Scientist: The target is a HEPN domain-containing protein from Planctomycetota.

Target sequence: MNIRPEQHKLVKQWTEKAEEDFRTAGYLLVLKEDWPLNPVCFHSQQCVEKYIKALLVYCSIQFPKSHDVVELLNLVPENYRPDLSIYDLATINRFAVETRYPGEWEIVTRQEAEESTRIAGEVCQKIRQLLDKDVLDR

Starting binder: SFRAHFTRLALKLVEIYRRIGRRVRREARRRGLKDRAEIRELAKEISEEERPAWEEFGREYEAAQQ

Modelled complex:
């Protein structure tokens, strides 16, 4: 895809921020401290959201201020849409709005946190496969 | 640096959740609550009291990504 230099810079910025969220989620997941795992899921959801927004910028598609990763993915043209499980995106969507504010307080299990990071990693991999390597390697 | 700032923000989020958890356990014990549904409602109440801390975290998190 032929994109402008400004778009190229924005795509890199979105993916770099997403990778920081992914690294943070992974870091928090493997610490042996007795602390809640909700932040692992928060950062995993943020990683997914930002990667999809990077893809939308790459496609020159405007998007709303939304934390709903299923809604955001549906804005991607079908010929650029990564092969992602809708079930996985719905699962991580749970951590978009409700776990970001204190009203959703259920303790996240280690299994749920591990699943969230797995989903984020798959999203990272599949969206990077669709993006121009010159954008991401630079 | 962005990485150091981002790590600090992640730990702030962890502390918010830890504080809420400690408060819920303490208050549930004080009230003698043992029913899962009652404890869940208490957790919602205490979580709402922490809304200002959540909103502060949200503002800092968004600012750090500019």
């Amino acid at each position: 895809m032929n994109i402008r230099p400004e778009q190229h810079k924005l795509v890199k910025q979105w993916t770099e921020k997403a990778e920081e969220d992914f690294r943070t989620a992974g870091y928090l997941l493997v610490l042996k401290e007795d602390w809640p795992l909700n932040p692992v899921c928060f950062h995993s959801q943020q990683c997914v959201e930002k990667y999809i927004k990077a893809l939308l910028v790459y496609c020159s598609i405007q998007f709303p201020k939304s934390h709903d990763v299923v809604e955001l993915l549906n804005l991607v043209p079908e010929n650029y849409r990564p092969d992602l499980s809708i079930y996985d995106l719905a699962t991580i969507n749970r951590f978009a709005v409700e776990t970001r504010y204190p009203g959703e307080w259920e303790i996240v299990t280690r299994q749920e946190a591990e699943e969230s990071t797995r989903i984020a990693g798959e999203v990272c991999q599949k969206i990077r496969q669709l993006l121009d390597k010159d954008v991401l390697d630079r | 640096s962005f990485r150091a700032h981002f790590t600090r923000l992640a730990l702030k989020l962890v502390e918010i959740y830890r504080r809420i958890g400690r408060r819920v356990r303490r208050e549930a014990r004080r009230r003698g609550l043992k029913d899962r549904a009652e404890i869940r409602e208490l957790a919602k109440e205490i979580s709402e009291e922490e809304r200002p801390a959540w909103e502060e975290f949200g503002r800092e998190y968004e600012a750090a990504q500019q």

Colleague: All the structures and binding effects here come from a prediction model, not from laboratory measurements.

Scientist: The first step is V14Y, in the binder's first helix. Val14 rests against the target's Trp35 and Pro39. What does tyrosine do?

Colleague: It is predicted to bind about as tightly, so the baseline stays. Tyr14 lies against the target's Leu28 and Leu31 instead, apparently trading one hydrophobic contact for another.

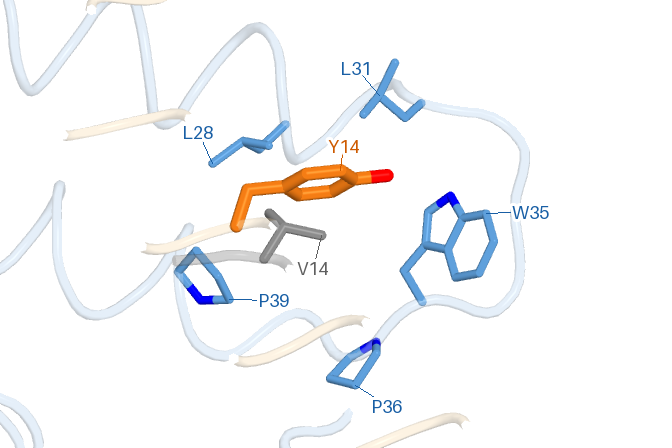
V14Y near the target's Leu28, Leu31, Trp35 and Pro39, with the old side chain gray, the new one orange and target residues blue. Each close-up shows one of several predicted models, with close polar atoms joined by dashes; the discussion ignores those that don't recur across predictions.

Scientist: What about R18A? The binder's Arg18, one turn along, lies against Trp35 and Pro36 in a target loop.

Colleague: That design is predicted to bind much more tightly and becomes the baseline. Ala18 touches only Pro36, so added contacts don't explain it. Perhaps a long, charged chain is costly to confine against this nonpolar loop, while alanine fits easily and supports the helix.

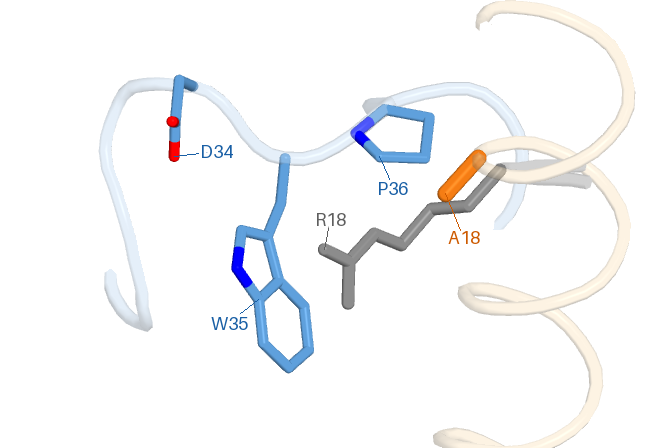
R18A beside the target's Asp34, Trp35 and Pro36.

Scientist: In the binder's second helix, Gly58 makes no consistent contact with the target. How does G58W fare?

Colleague: The model predicts tighter binding, and the change is carried forward. Trp58 reaches the target's Phe42, Gln46 and His67. Its broad ring probably covers surface that glycine leaves bare, and replacing glycine may also steady the helix.

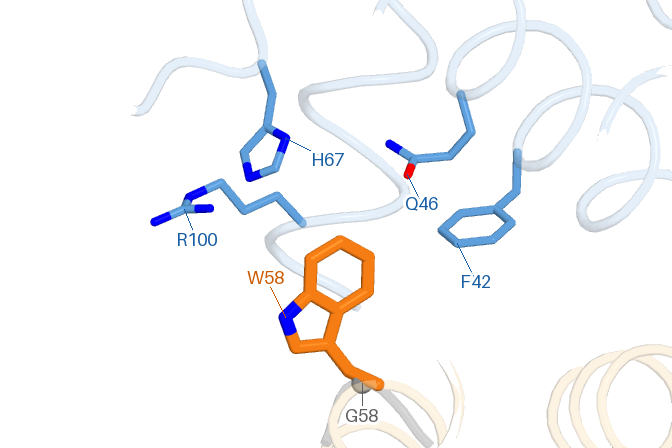
G58W with the target's Phe42, Gln46, His67 and Arg100.

Scientist: Next is S47F. The binder's Ser47 hydrogen-bonds to the backbone of the target's Pro102 and touches Gly103.

Colleague: Predicted binding is essentially unchanged, so serine stays. Phe47 nestles against the target's Tyr101, Pro102 and Trp105, but that packing may only make up for the lost hydrogen bond.

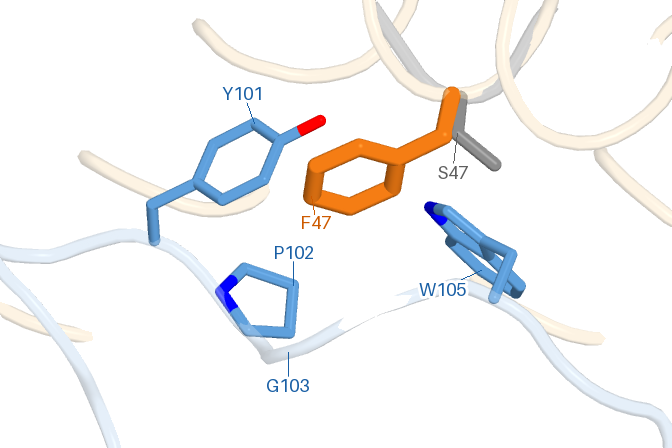
S47F by the target's Tyr101, Pro102, Gly103 and Trp105.

Scientist: And W54F? The binder's Trp54 donates a hydrogen bond to the backbone of the target's Thr99 and lies against Thr99, Arg100 and Pro102.

Colleague: It is predicted to bind about equally well, and the baseline stands. Phe54 still touches Thr99 and Pro102 but cannot form that bond. The binder's Arg51 picks up a bond to the backbone of the target's Arg100, which may compensate.

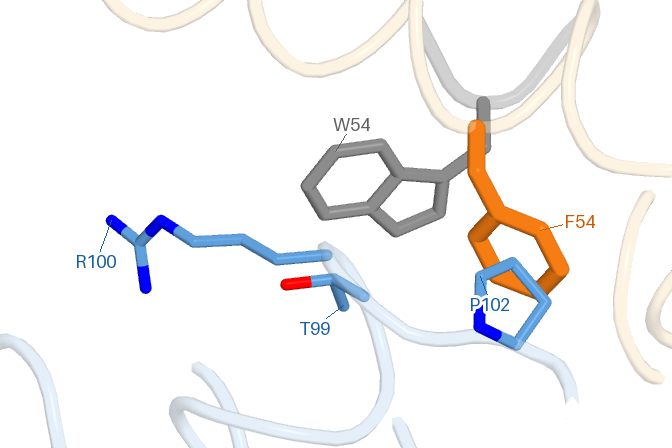
W54F with the target's Thr99, Arg100 and Pro102.

Scientist: The binder's Tyr61 hydrogen-bonds to the target's Asp21, Gln46 and Lys50, and its ring meets Phe42, His43 and Gln46. What happens with Y61Q?

Colleague: The variant is predicted to bind much more weakly and is dropped. Gln61 keeps only the bond to Gln46, and contacts along the binder's first helix shift too. Glutamine seemingly can neither fill the ring's space nor reach as far as tyrosine's hydroxyl.

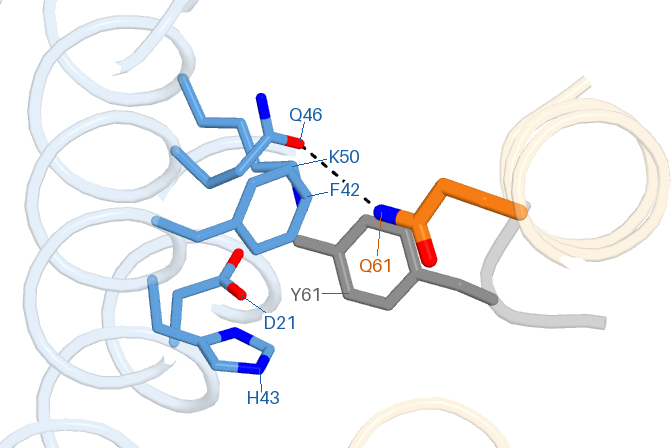
Y61Q among the target's Asp21, Phe42, His43, Gln46 and Lys50.

Scientist: What about Y61K, replacing that same tyrosine with its ring packing and hydrogen bonds?

Colleague: It is predicted to bind more weakly, though the loss is smaller than with glutamine. Lys61 forms a salt bridge with the target's Asp21, bonds to Gln46 and touches Phe42 and His43, which probably recovers some ground. But it brings a positive charge near the target's Lys50, whereas a neutral hydroxyl can partner both charges. Tyrosine stays.

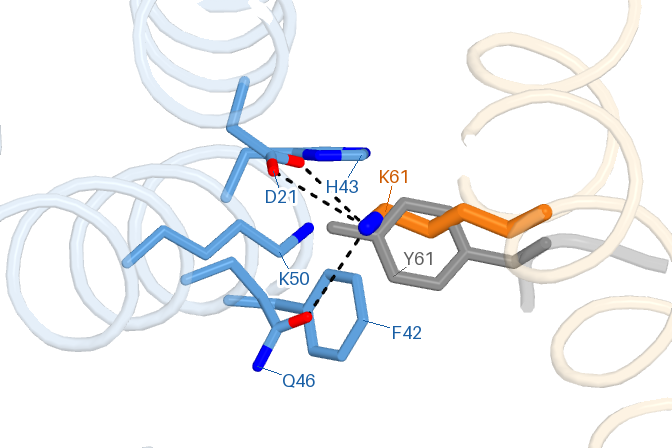
Y61K among the target's Asp21, Phe42, His43, Gln46 and Lys50.

Scientist: Ala53, in the binder's second helix, has no lasting contact with the target. What does A53D do?

Colleague: Much weaker binding is predicted, so alanine remains. Asp53 doesn't engage the target either, although the binder's Ala43 loses touch with the target's Trp105. The cause may be internal: aspartate is a poor helix former and could disturb the binder's shape.

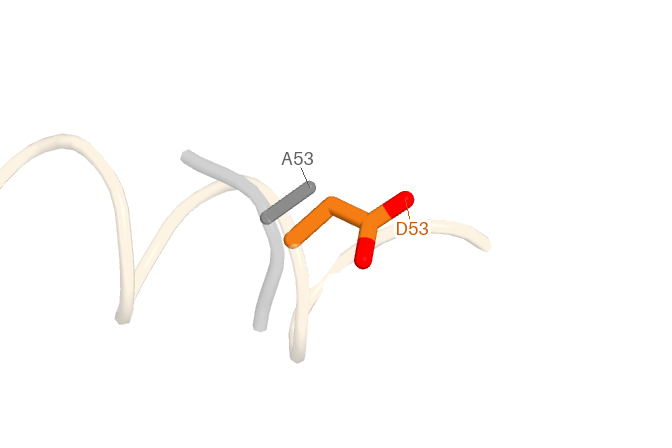
A53D, with no target residue close enough to be drawn.

Scientist: Near the binder's N-terminus, Phe2 leans on the target's Glu20. How does F2L compare?

Colleague: It is predicted to bind more tightly and becomes the baseline. Leu2 touches the target's Lys17 as well as Glu20. A branched aliphatic chain may fit the carbon stems of those charged residues better than a flat ring does.

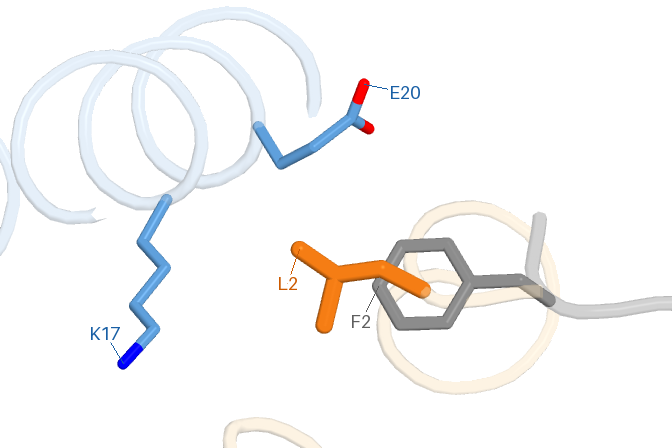
F2L beside the target's Lys17 and Glu20.

Scientist: Then L2N, replacing the leucine that lies against the target's Lys17 and Glu20?

Colleague: That one is predicted to bind more weakly, so leucine is kept. Asn2 holds no stable contact, and the binder's Arg3 stops packing against the target's Arg23. Despite its charged neighbors, this position seems to need a nonpolar side chain.

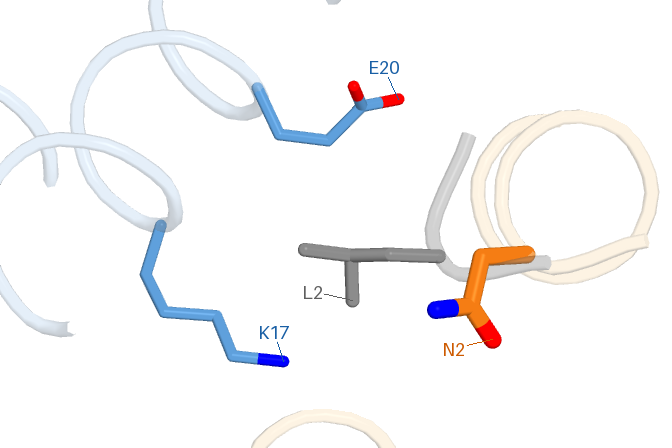
L2N beside the target's Lys17 and Glu20.

Scientist: The binder's Tyr17 sits against the target's Pro36, Asn38, Pro39 and Trp105. What comes of Y17D?

Colleague: The design is predicted to bind far more weakly and is set aside. Asp17 touches the same residues and even hydrogen-bonds to Trp105, while the binder's Leu11 and Trp58 lose contact with the target's Trp35 and Gln46, respectively. That bond probably cannot pay for removing a ring and placing a charge among prolines and tryptophan.

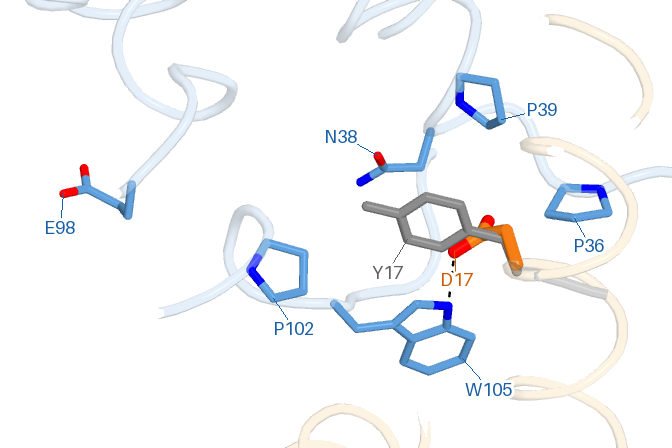
Y17D with the target's Pro36, Asn38, Pro39 and Trp105.

Scientist: What about F6Y? The binder's Phe6 rests on the target's Glu20 and Asp21.

Colleague: Binding is predicted to weaken, so phenylalanine stays. Tyr6 keeps both contacts and adds a hydrogen bond to the target's Lys50, so the contacts alone don't explain the loss. The hydroxyl might give up more in shedding water than it gains.

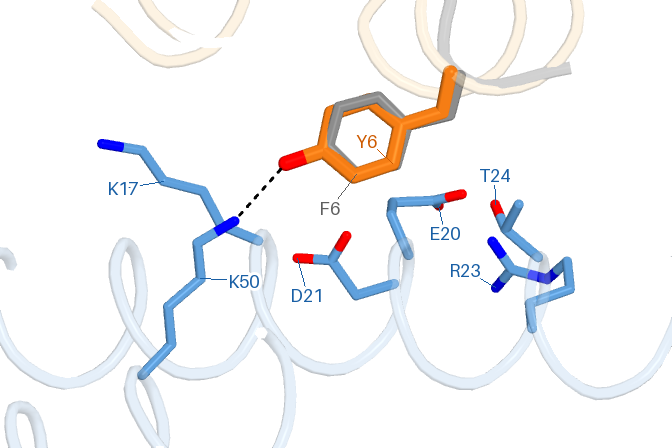
F6Y near the target's Lys17, Glu20, Asp21 and Lys50.

Scientist: In the current baseline, the binder's Ser47 just touches the target's Gly103. How does S47L do?

Colleague: It is predicted to bind much more weakly and is not kept. The model cannot place this binder reliably, so there are no new contacts to interpret. Bulk alone is an unlikely cause, since phenylalanine is tolerated here in an earlier baseline.

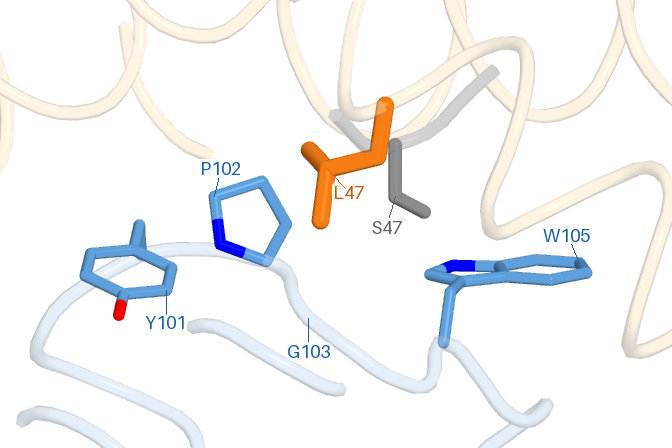
S47L laid onto the earlier design's pose, by the target's Tyr101, Pro102, Gly103 and Trp105.

Scientist: And Y17Q, changing the binder tyrosine that contacts the target's Pro36, Asn38, Pro39 and Trp105?

Colleague: Far weaker binding is predicted, with no dependable arrangement of the complex, so Tyr17 stays. Glutamine is neutral, which suggests that charge is not the whole problem with aspartate. Both lack the aromatic face that this patch appears to need.

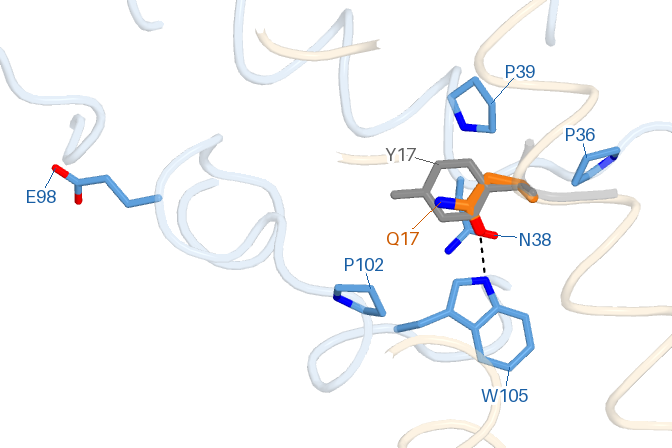
Y17Q with the target's Pro36, Asn38, Pro39 and Trp105.

Scientist: What does S47V do to the binder serine beside the target's Gly103?

Colleague: It is predicted to bind about as tightly as the baseline, which stands. Val47 meets the target's Tyr101 and Trp105 instead. As with phenylalanine, the added packing brings no clear gain, and why leucine differs from both is unexplained.

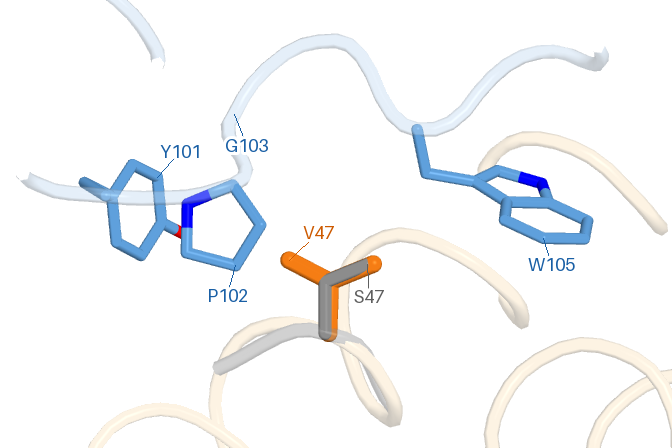
S47V by the target's Tyr101, Pro102, Gly103 and Trp105.

Scientist: Now W54Y. In this baseline, the binder's Trp54 lies against the target's Tyr101.

Colleague: Predicted binding barely moves, and tryptophan is retained. Tyr54 makes the same contact. Together with the phenylalanine result, this suggests that any of these aromatic rings will serve.

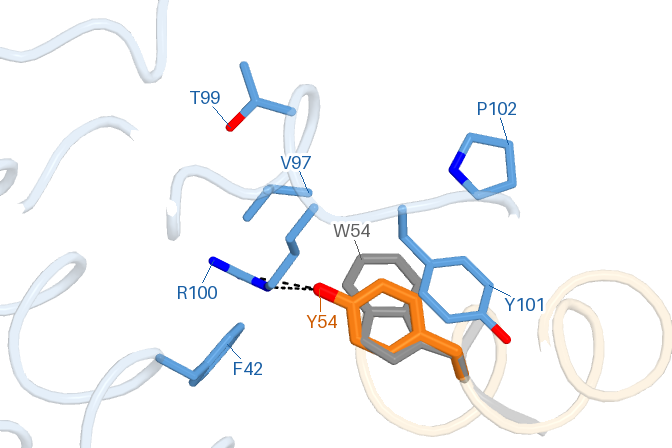
W54Y near the target's Thr99, Arg100, Tyr101 and Pro102.

Scientist: Which design comes out best overall?

Colleague: The one carrying F2L/R18A/G58W, which has a confidently modelled interface and is predicted to bind much more tightly than the starting binder.

Final sequence: SLRAHFTRLALKLVEIYARIGRRVRREARRRGLKDRAEIRELAKEISEEERPAWEEFWREYEAAQQ

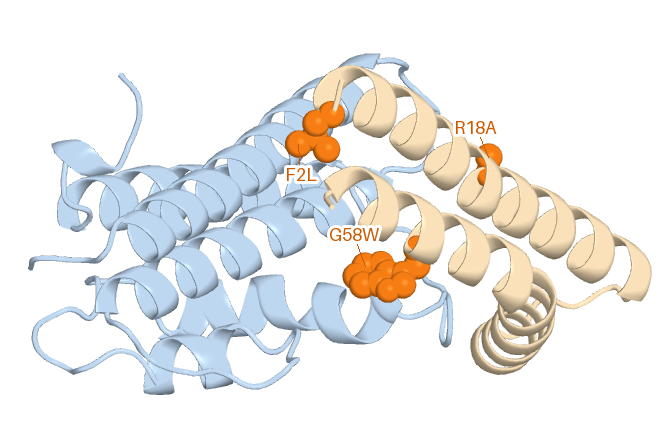
The final complex, with the target pale blue, the binder pale orange and side chains that differ from the start as orange spheres.

Scientist: So what does this target want from a binder?

Colleague: The predictions favor well-placed aromatic rings. The binder's Tyr17 covers the target's Pro36, Asn38, Pro39 and Trp105, while its Tyr61 combines packing on Phe42 and His43 with hydrogen bonds to Asp21, Gln46 and Lys50. They also favor tryptophan at binder position 58, facing the target's Phe42 and His67, a small alanine at 18 beside Pro36, leucine at 2 against Lys17 and Glu20, and phenylalanine at 6. Position 54 accepts all the aromatics tried, and 14 takes valine or tyrosine.

They disfavor swapping the tyrosines at 17 and 61 for nonaromatic polar or charged residues, and adding polarity at 2 or 6. Leucine at 47 is also best avoided, though serine, valine and phenylalanine are tolerated there, and so is aspartate at 53, even though it lies away from the target. An extra hydrogen bond or salt bridge does not by itself mean tighter predicted binding.